# Fitting a nanobody to a tyrosine-rich loop

A surface built largely from loops is an awkward thing to grip. This one mixed tyrosines and prolines with charged side chains and exposed backbone, so a binder had to cover nonpolar patches without leaving polar groups unpaired. It belonged to a DUF4198 domain-containing protein from Blastopirellula, and the binder was a 113-residue nanobody. All structures and outcomes here were model predictions, untested by experiment.

Target sequence: MSRSMNYGGRWIATSVLLVALLGCGRGNPLGLAPVSGRVTLDGQPLADATISFIPEQGRPSTATTDAEGRFELTTLNPGDGALPGDHKVTVMKYAAYDAEKPYAKLVSLVPAHYVELKTTPLTVTVPKSGDPNVEIALAKK

Starting nanobody: EVQLVESGGGVVQPGGSLRLSCVASRIGSINVMHAWYRQTPGNQRDWLATIYGGTDTYYADSVKGRFTVSRDNAKNTVYLQMNSLRPEDTALYYCRDNVTDYWGQGTLVTVSS

Predicted structure:
Amino acid sequence: MSRSMNYGGRWIATSVLLVALLGCGRGNPLGLAPVSGRVTLDGQPLADATISFIPEQGRPSTATTDAEGRFELTTLNPGDGALPGDHKVTVMKYAAYDAEKPYAKLVSLVPAHYVELKTTPLTVTVPKSGDPNVEIALAKK
Amino acid sequence: EVQLVESGGGVVQPGGSLRLSCVASRIGSINVMHAWYRQTPGNQRDWLATIYGGTDTYYADSVKGRFTVSRDNAKNTVYLQMNSLRPEDTALYYCRDNVTDYWGQGTLVTVSS
């Protein structure tokens, strides 16, 4: 029987794992929480819309909806989310810009009260842990 | 309630550069459409550049290649970078929120030797 290495190894394995989780060097100096969700207008996905989450204090977060009306909020870096707390939400979608008419006003494709911070009825509370399933349902007037 | 404040105008020699800023008082108006115009005495405002949506930009032929419109959403600010300035660029420069039809009060650019 060899002098097999004895039990000295059983000490080492348990402590090493703790440090690896902290070594990535990432920062979240604003305490941003991940937020994603979906926007509908009268039950239909609202694509290519601009969504803004506006806190009472601090930086707003924004997103553009995809073909299925889905969004993922950004404050500083893509997908980093929003400040925790209460937000008013605005939704904007306009008709295509016509460069041949540079003086024309754009036509809104959503009811105007959703567009303006003063008039929007939409509010969302962002938990510190984030929210992956925010539902934003618009209705035509 | 919406205020647009232009700044960055001044006196510059031909061939020089200036960057104009347009600060909006309301979140969201920057994310869609803003445009820059200029006006000389006795004339209507001339369109120069538009920024629409995320990164879509459009320019009048007279400034294409010399002027660049951009935005910084974190600062609620739209910029007009003006390079290779000429005496005929002398004008009062305006920013417009093309959704709400608000205009700033303008910032004066003078290009002279």
């Amino acid at each position: 029987m060899s002098r097999s290495m004895n039990y000295g190894g059983r000490w080492i394995a348990t402590s090493v794992l703790l440090v690896a989780l902290l070594g990535c060097g990432r920062g979240n100096p604003l305490g941003l929480a991940p937020v994603s969700g979906r926007v509908t207008l009268d039950g239909q996905p609202l694509a290519d819309a601009t969504i803004s989450f506006i806190p009472e204090q601090g930086r707003p977060s924004t997103a553009t909806t995809d073909a299925e009306g889905r969004f993922e909020l950004t404050t500083l870096n893509p997908g980093d989310g929003a400040l925790p707390g209460d937000h008013k939400v605005t939704v904007m979608k306009y008709a295509a810009y016509d460069a041949e008419k540079p003086y024309a006003k754009l036509v809104s494709l959503v009811p105007a009260h959703y567009v303006e911070l003063k008039t929007t009825p939409l509010t969302v509370t962002v938990p510190k842990s984030g929210d992956p399933n925010v539902e934003i349902a618009l209705a035509k007037k | 309630e919406v205020q647009l404040v232009e700044s960055g105008g001044g006196v510059v020699q031909p061939g020089g550069s200036l960057r104009l800023s347009c600060v909006a008082s309301r979140i969201g108006s920057i994310n869609v459409m803003h445009a820059w115009y200029r006006q000389t005495p006795g004339n209507q405002r001339d369109w120069l550049a538009t920024i629409y949506g995320g990164t879509d930009t459009y320019y009048a032929d007279s400034v294409k290649g010399r002027f660049t419109v951009s935005r910084d959403n974190a600062k609620n600010t739209v910029y007009l970078q003006m390079n290779s300035l000429r005496p005929e660029d002398t004008a009062l420069y305006y920013c417009r929120d093309n959704v709400t039809d608000y205009w700033g009060q303008g910032t004066l650019v003078t290009v002279s030797s």

Numbering runs sequentially along each chain, not by an antibody scheme. Swaps always refer to the binder, and the parent is the best design up to that point.

## Across the three CDRs

The starting design could not be placed reliably on the target, so its residues had no assignable contacts. The first mutant combined N98L, V99A and T100M in CDR3. Its predicted binding underperformed the parent's. The loop lost two polar side chains without finding a defined position.

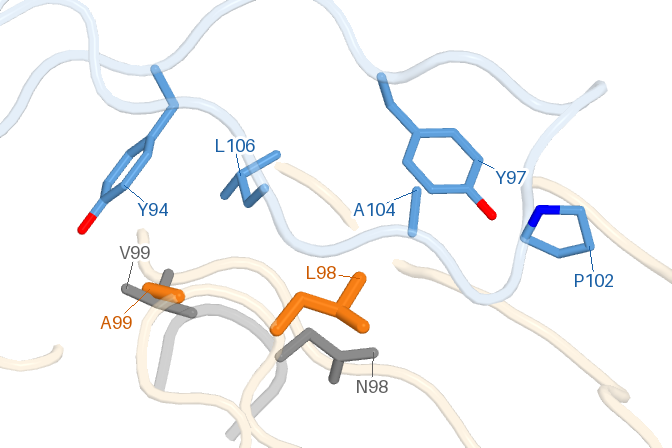
N98L and V99A near target Y94, Y97 and L106, with old side chains gray, new ones orange and target residues blue. Here and below, any dashes link polar atoms that lie close in one sampled model; the text goes by what most predictions agree on, which may be fewer bonds.

V32Y replaced a small branched CDR1 residue with a phenol ring. Binding probably deteriorated. This mutant also lacked a credible pose, leaving no contacts to explain the loss.

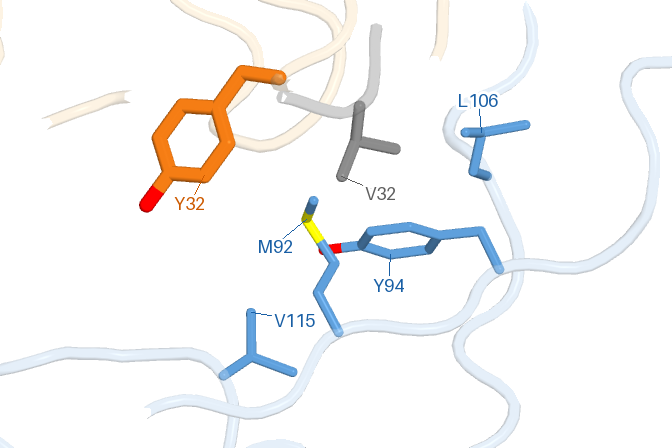
V32Y near target M92, Y94 and L106.

Next, V32F in CDR1 accompanied V99A and T100M in CDR3. Modelled binding worsened, and the docking remained uncertain.

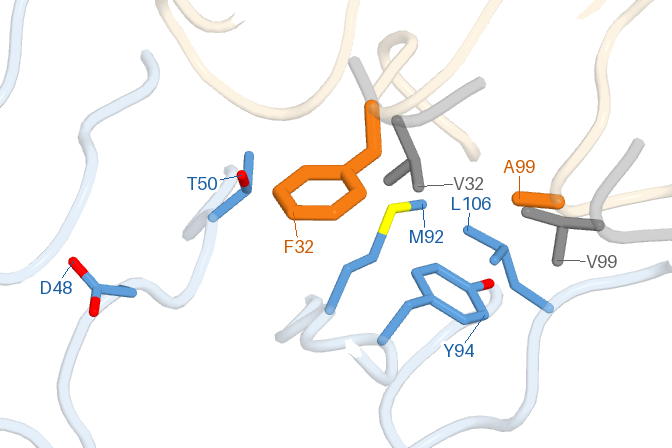
V32F and V99A near target M92, Y94 and L106.

S29L in CDR1 came with Y52E and Y58D, which turned two CDR2 rings into acids. The model made this a poorer binder than the parent. Carboxylates are costly to bury, but without a dependable pose that explanation was speculative.

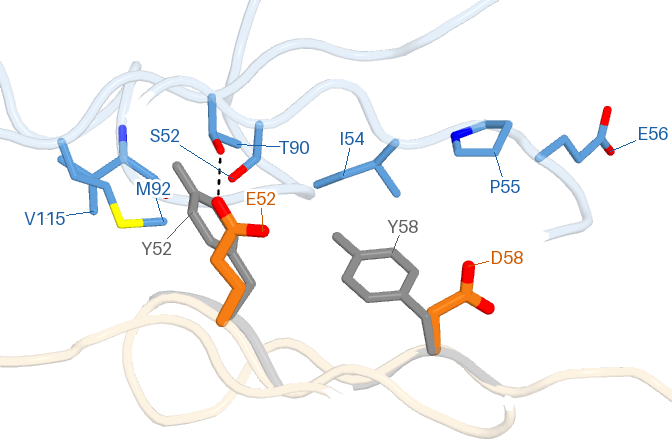
Y52E and Y58D near target S52, I54 and M92, with the old binder superposed on the new pose.

## CDR3 and its neighbors

T100M alone exchanged a short polar CDR3 side chain for a flexible nonpolar one. So edited, the nanobody was expected to bind less strongly. Methionine by itself did not settle the complex.

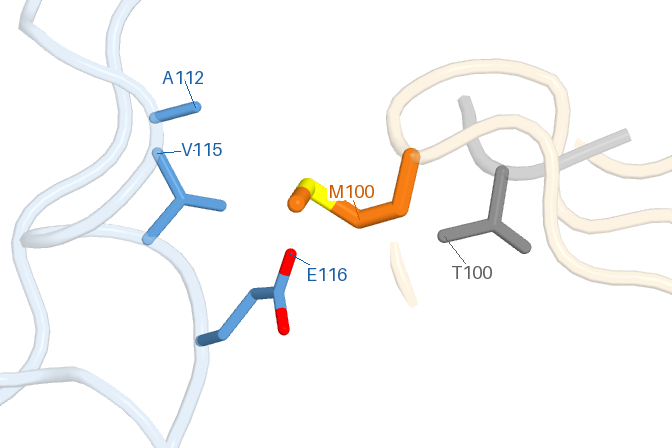
T100M near target A112, V115 and E116.

R96Y replaced a positive charge at the base of CDR3 with a ring. The computed interaction was weaker, with no trustworthy arrangement to show why.

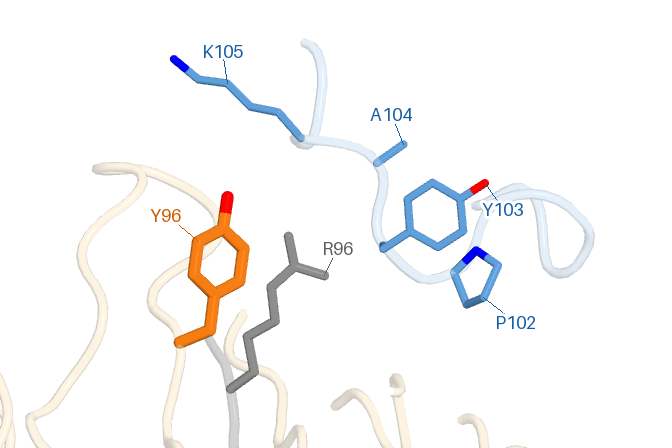
R96Y near target P102, Y103 and K105.

I27V shortened a CDR1 side chain, while N98Y and D101S added a ring and removed a charge in CDR3. Predicted binding fell short of the parent's, and the placement stayed unresolved.

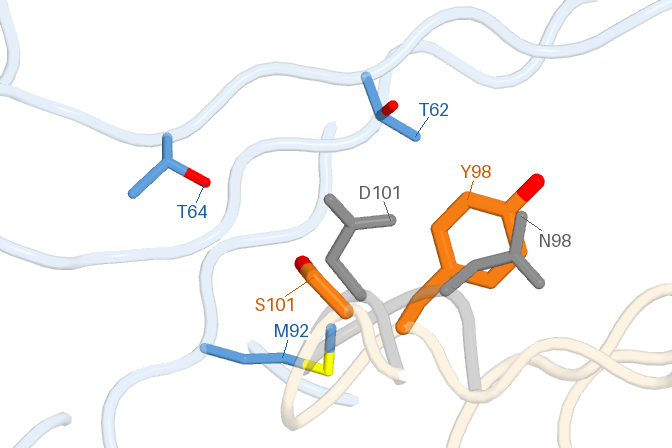
N98Y and D101S near target T62, T64 and M92, with the old binder superposed on the new pose.

R26F and V32M in CDR1 were paired with Y52K in CDR2. Binding probably declined. No convincing complex emerged, so the three effects could not be separated.

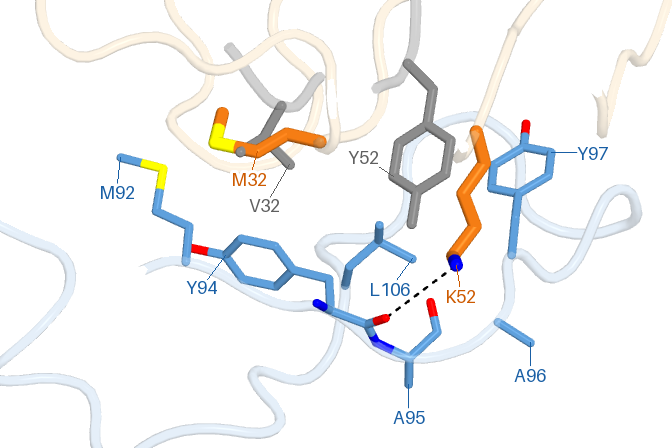
Y52K and V32M near target M92, Y94 and Y97.

D56N neutralized a CDR2 acid, alongside V99A and T100M in CDR3. Modelled binding improved, and this mutant became the parent. It adopted a defined pose, with binder A99 against target Y94 and L106, and binder M100 against target V115 and E116. A short side chain beside a long one plausibly matched that surface. Yet the same pair had lost twice in other company, and N56 made no consistent contact, so the credit belonged to the combination.

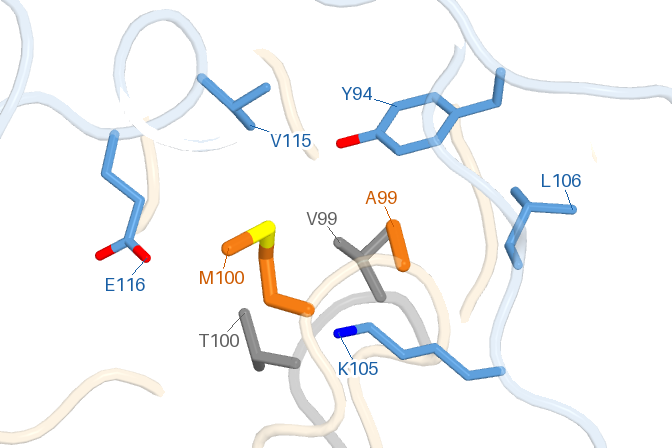
V99A and T100M near target Y94, L106, V115 and E116.

## CDR1 and the adjoining loops

V32F enlarged a valine that now rested on target Y94. Relative to the new parent, this was predicted to be a far poorer binder. The defined pose disappeared, perhaps because the ring could not be accommodated among these particular neighbors.

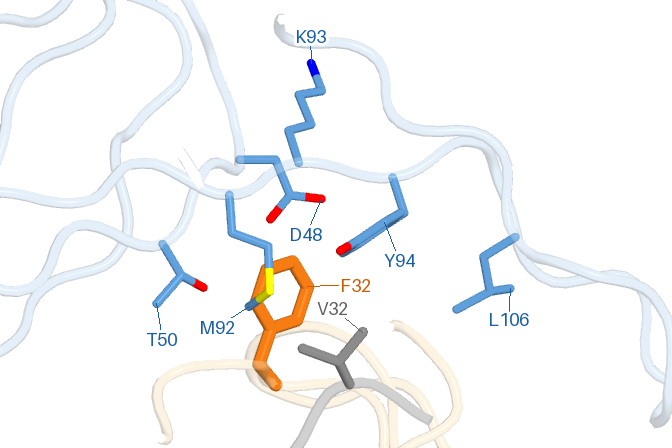
V32F near target M92, Y94 and L106.

T55G removed a CDR2 side chain that had no regular partner on the target. The mutant was expected to bind much less strongly, and its placement became uncertain. Contacts did not explain this, though glycine may have altered the loop's conformational preferences.

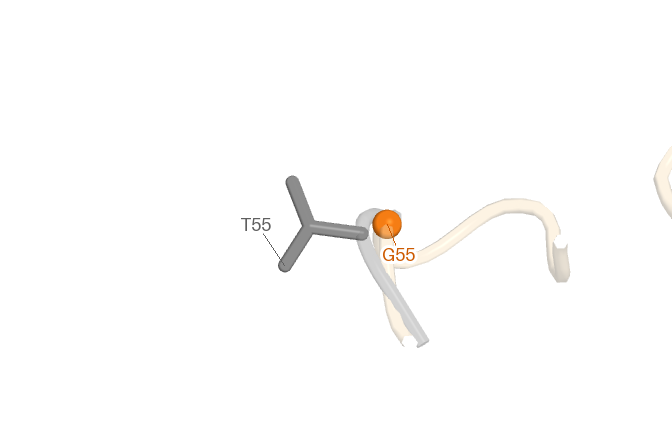
T55G superposed on the parent's pose, with no target residue near enough to draw.

I27L, A99P and Y102Q came together. Binder I27 had lain against target I54 and P60, binder A99 against target Y94 and L106, and binder Y102 had hydrogen-bonded to target E116. The computed interaction was far weaker, with no reliable pose. Proline may have distorted CDR3, but three contact residues had changed at once.

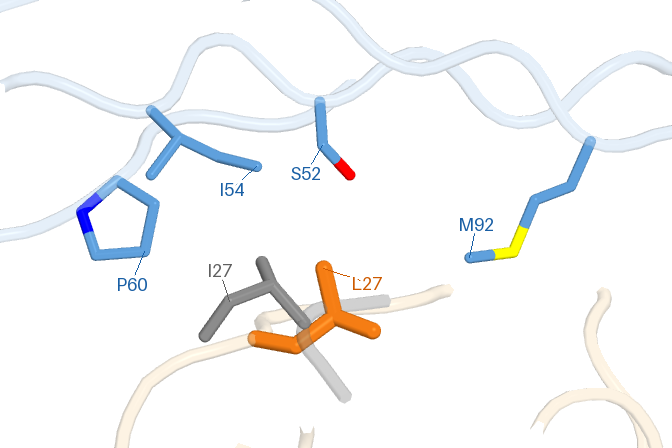
I27L near target S52, I54 and P60.

R96N, A99I and Y102G altered the same two CDR3 contacts, plus the arginine that hydrogen-bonded to the backbone of target Y103. Predicted binding fell far below the parent's, and the docking was lost. Shortening two hydrogen-bonding side chains and crowding position 99 could each have contributed.

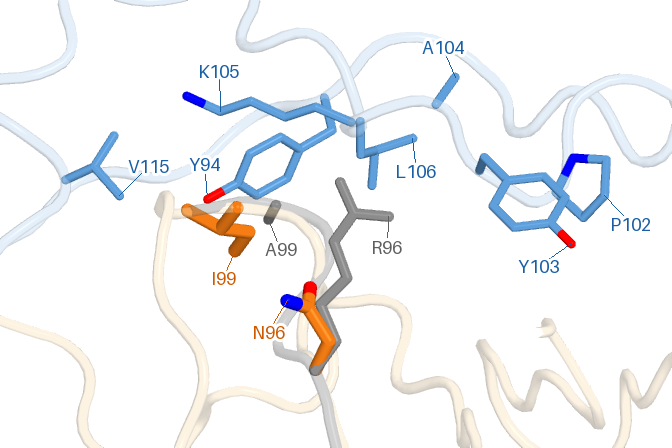
A99I and R96N near target Y94, Y103 and L106, superposed on the parent's pose.

## The CDR2 face and nearby side chains

Y58K replaced a CDR2 ring that sat against the target's Y97 and A99. Binding probably deteriorated sharply, and no dependable pose survived. A flexible, charged lysine was presumably a poor substitute for a flat aromatic surface.

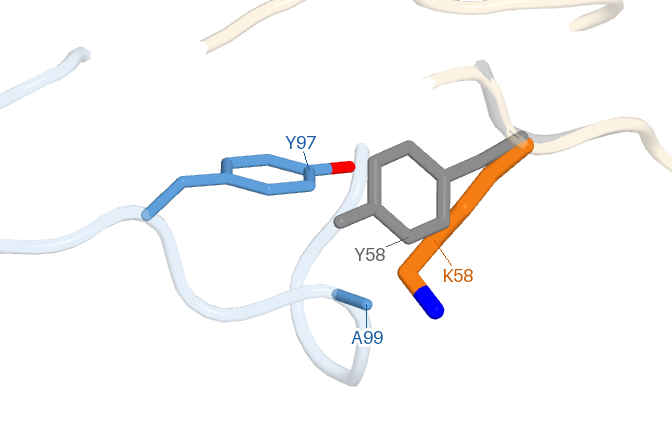
Y58K near target Y97 and A99, superposed on the parent's pose.

V32L, T50V and A99V changed binder residues that touched, respectively, target Y94, target Y97, and target Y94 with L106. Modelled binding worsened greatly, and the complex lost definition. Added bulk around target Y94 or the missing threonine hydroxyl might have been responsible.

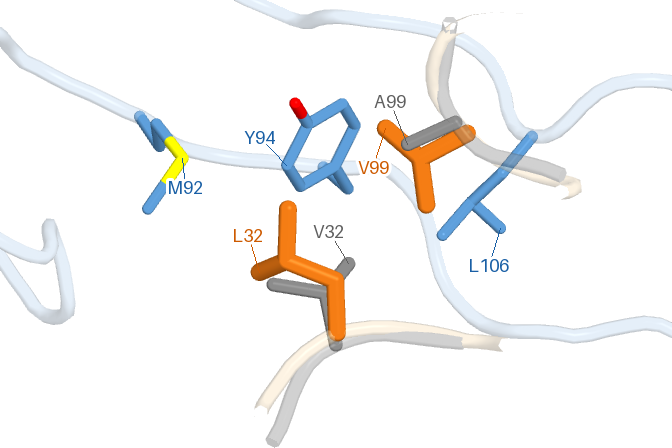
A99V and V32L near target M92, Y94 and L106, superposed on the parent's pose.

M33A trimmed a CDR1 methionine that contacted target Y97 and L106. The model made this a better binder, and it became the parent. Alanine kept only the contact with target L106. Binder T50 gained a hydrogen bond to target Y97, while binder Y52 lost one to that residue's backbone. Removing bulk apparently let this face seat differently.

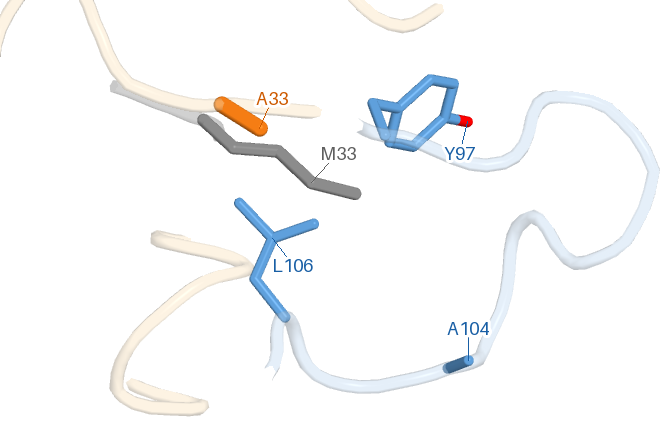
M33A near target Y97, A104 and L106.

V32F and T55G returned, now with N98L. In the parent, binder V32 touched target Y94, binder T55 had no steady partner, and binder N98 shared a backbone hydrogen bond with target L106. The mutant was expected to bind more strongly, and it was carried forward. Binder F32 reached both M92 and Y94 on the target, and binder G55 still made no lasting contact. Binder L98 kept the backbone bond and added packing on target K105, whose long aliphatic stem would suit leucine.

The surrounding contacts shifted too. Binder T50 now packed on target P102 and hydrogen-bonded to its backbone. Binder Y37 moved its backbone-directed hydrogen bond from target P102 to Y103 but stopped packing on the latter, and the backbone of binder R45 lost its bond to target Y103. Since V32F and T55G had each lost badly alone, context evidently mattered. M33A may have made room for the ring, or N98L may have compensated, but no mutant separated these possibilities.

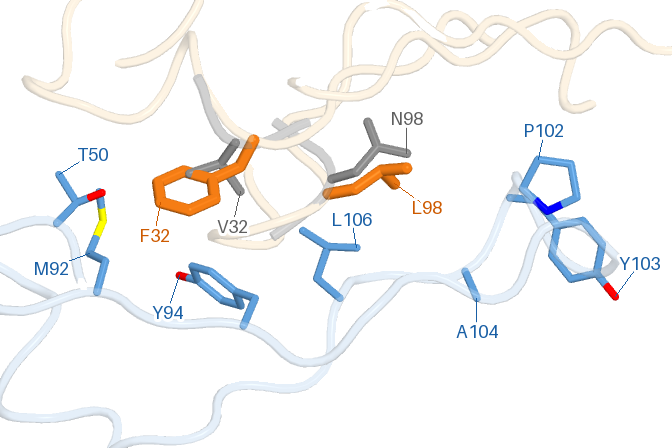
N98L and V32F near target M92, Y94 and L106.

T50L, Y52L and A99M followed. Binder T50 had held target P102, binder Y52 had leaned on target Y97, and binder A99 had packed on target Y94, bonding to it through its own backbone. The computed interaction was much weaker, and the pose dissolved. A lost hydroxyl, a lost ring and crowding at position 99 were all plausible causes.

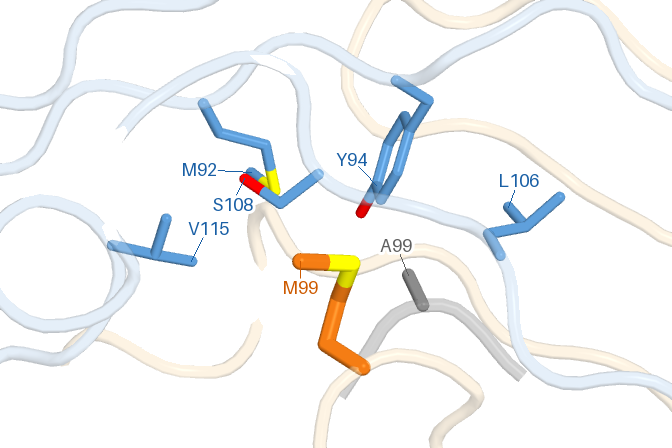
A99M near target M92, Y94 and L106.

## What the target wanted

The best design carried V32F, M33A, T55G, D56N, N98L, V99A and T100M. Its predicted binding was far better than the starting design's, although confidence in the interface was only moderate.

Final nanobody: EVQLVESGGGVVQPGGSLRLSCVASRIGSINFAHAWYRQTPGNQRDWLATIYGGGNTYYADSVKGRFTVSRDNAKNTVYLQMNSLRPEDTALYYCRDLAMDYWGQGTLVTVSS

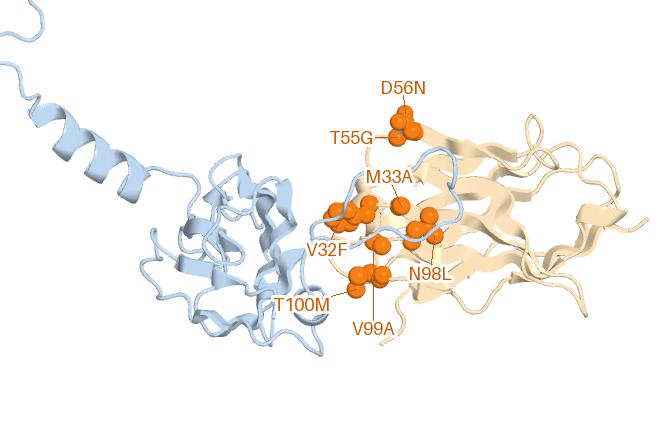
The final complex, with the target pale blue, the binder pale orange and side chains changed from the start as orange spheres.

The predictions favored a mixture of large and small side chains around the target's Y94 and L106: binder F32 and L98 for packing, with alanines at 33 and 99. Binder M100 covered target V115 and E116, binder D101 lay against target K105, and binder I27 met target P60.

They also favored rings and hydrogen-bonding groups along the target's Y97 to Y103 stretch. Binder Y52, N56 and Y58 surrounded target Y97, framework W47 packed on target P102 and Y103, and binder Y37, T50 and R96 bonded to the backbone there. Farther along, binder Y102 hydrogen-bonded to target E116.

The clearest things to avoid were lysine at binder position 58, and phenylalanine at 32 or glycine at 55 without the accompanying swaps. Every replacement of binder A99, T50 or Y52 also lowered predicted binding, though always alongside other changes.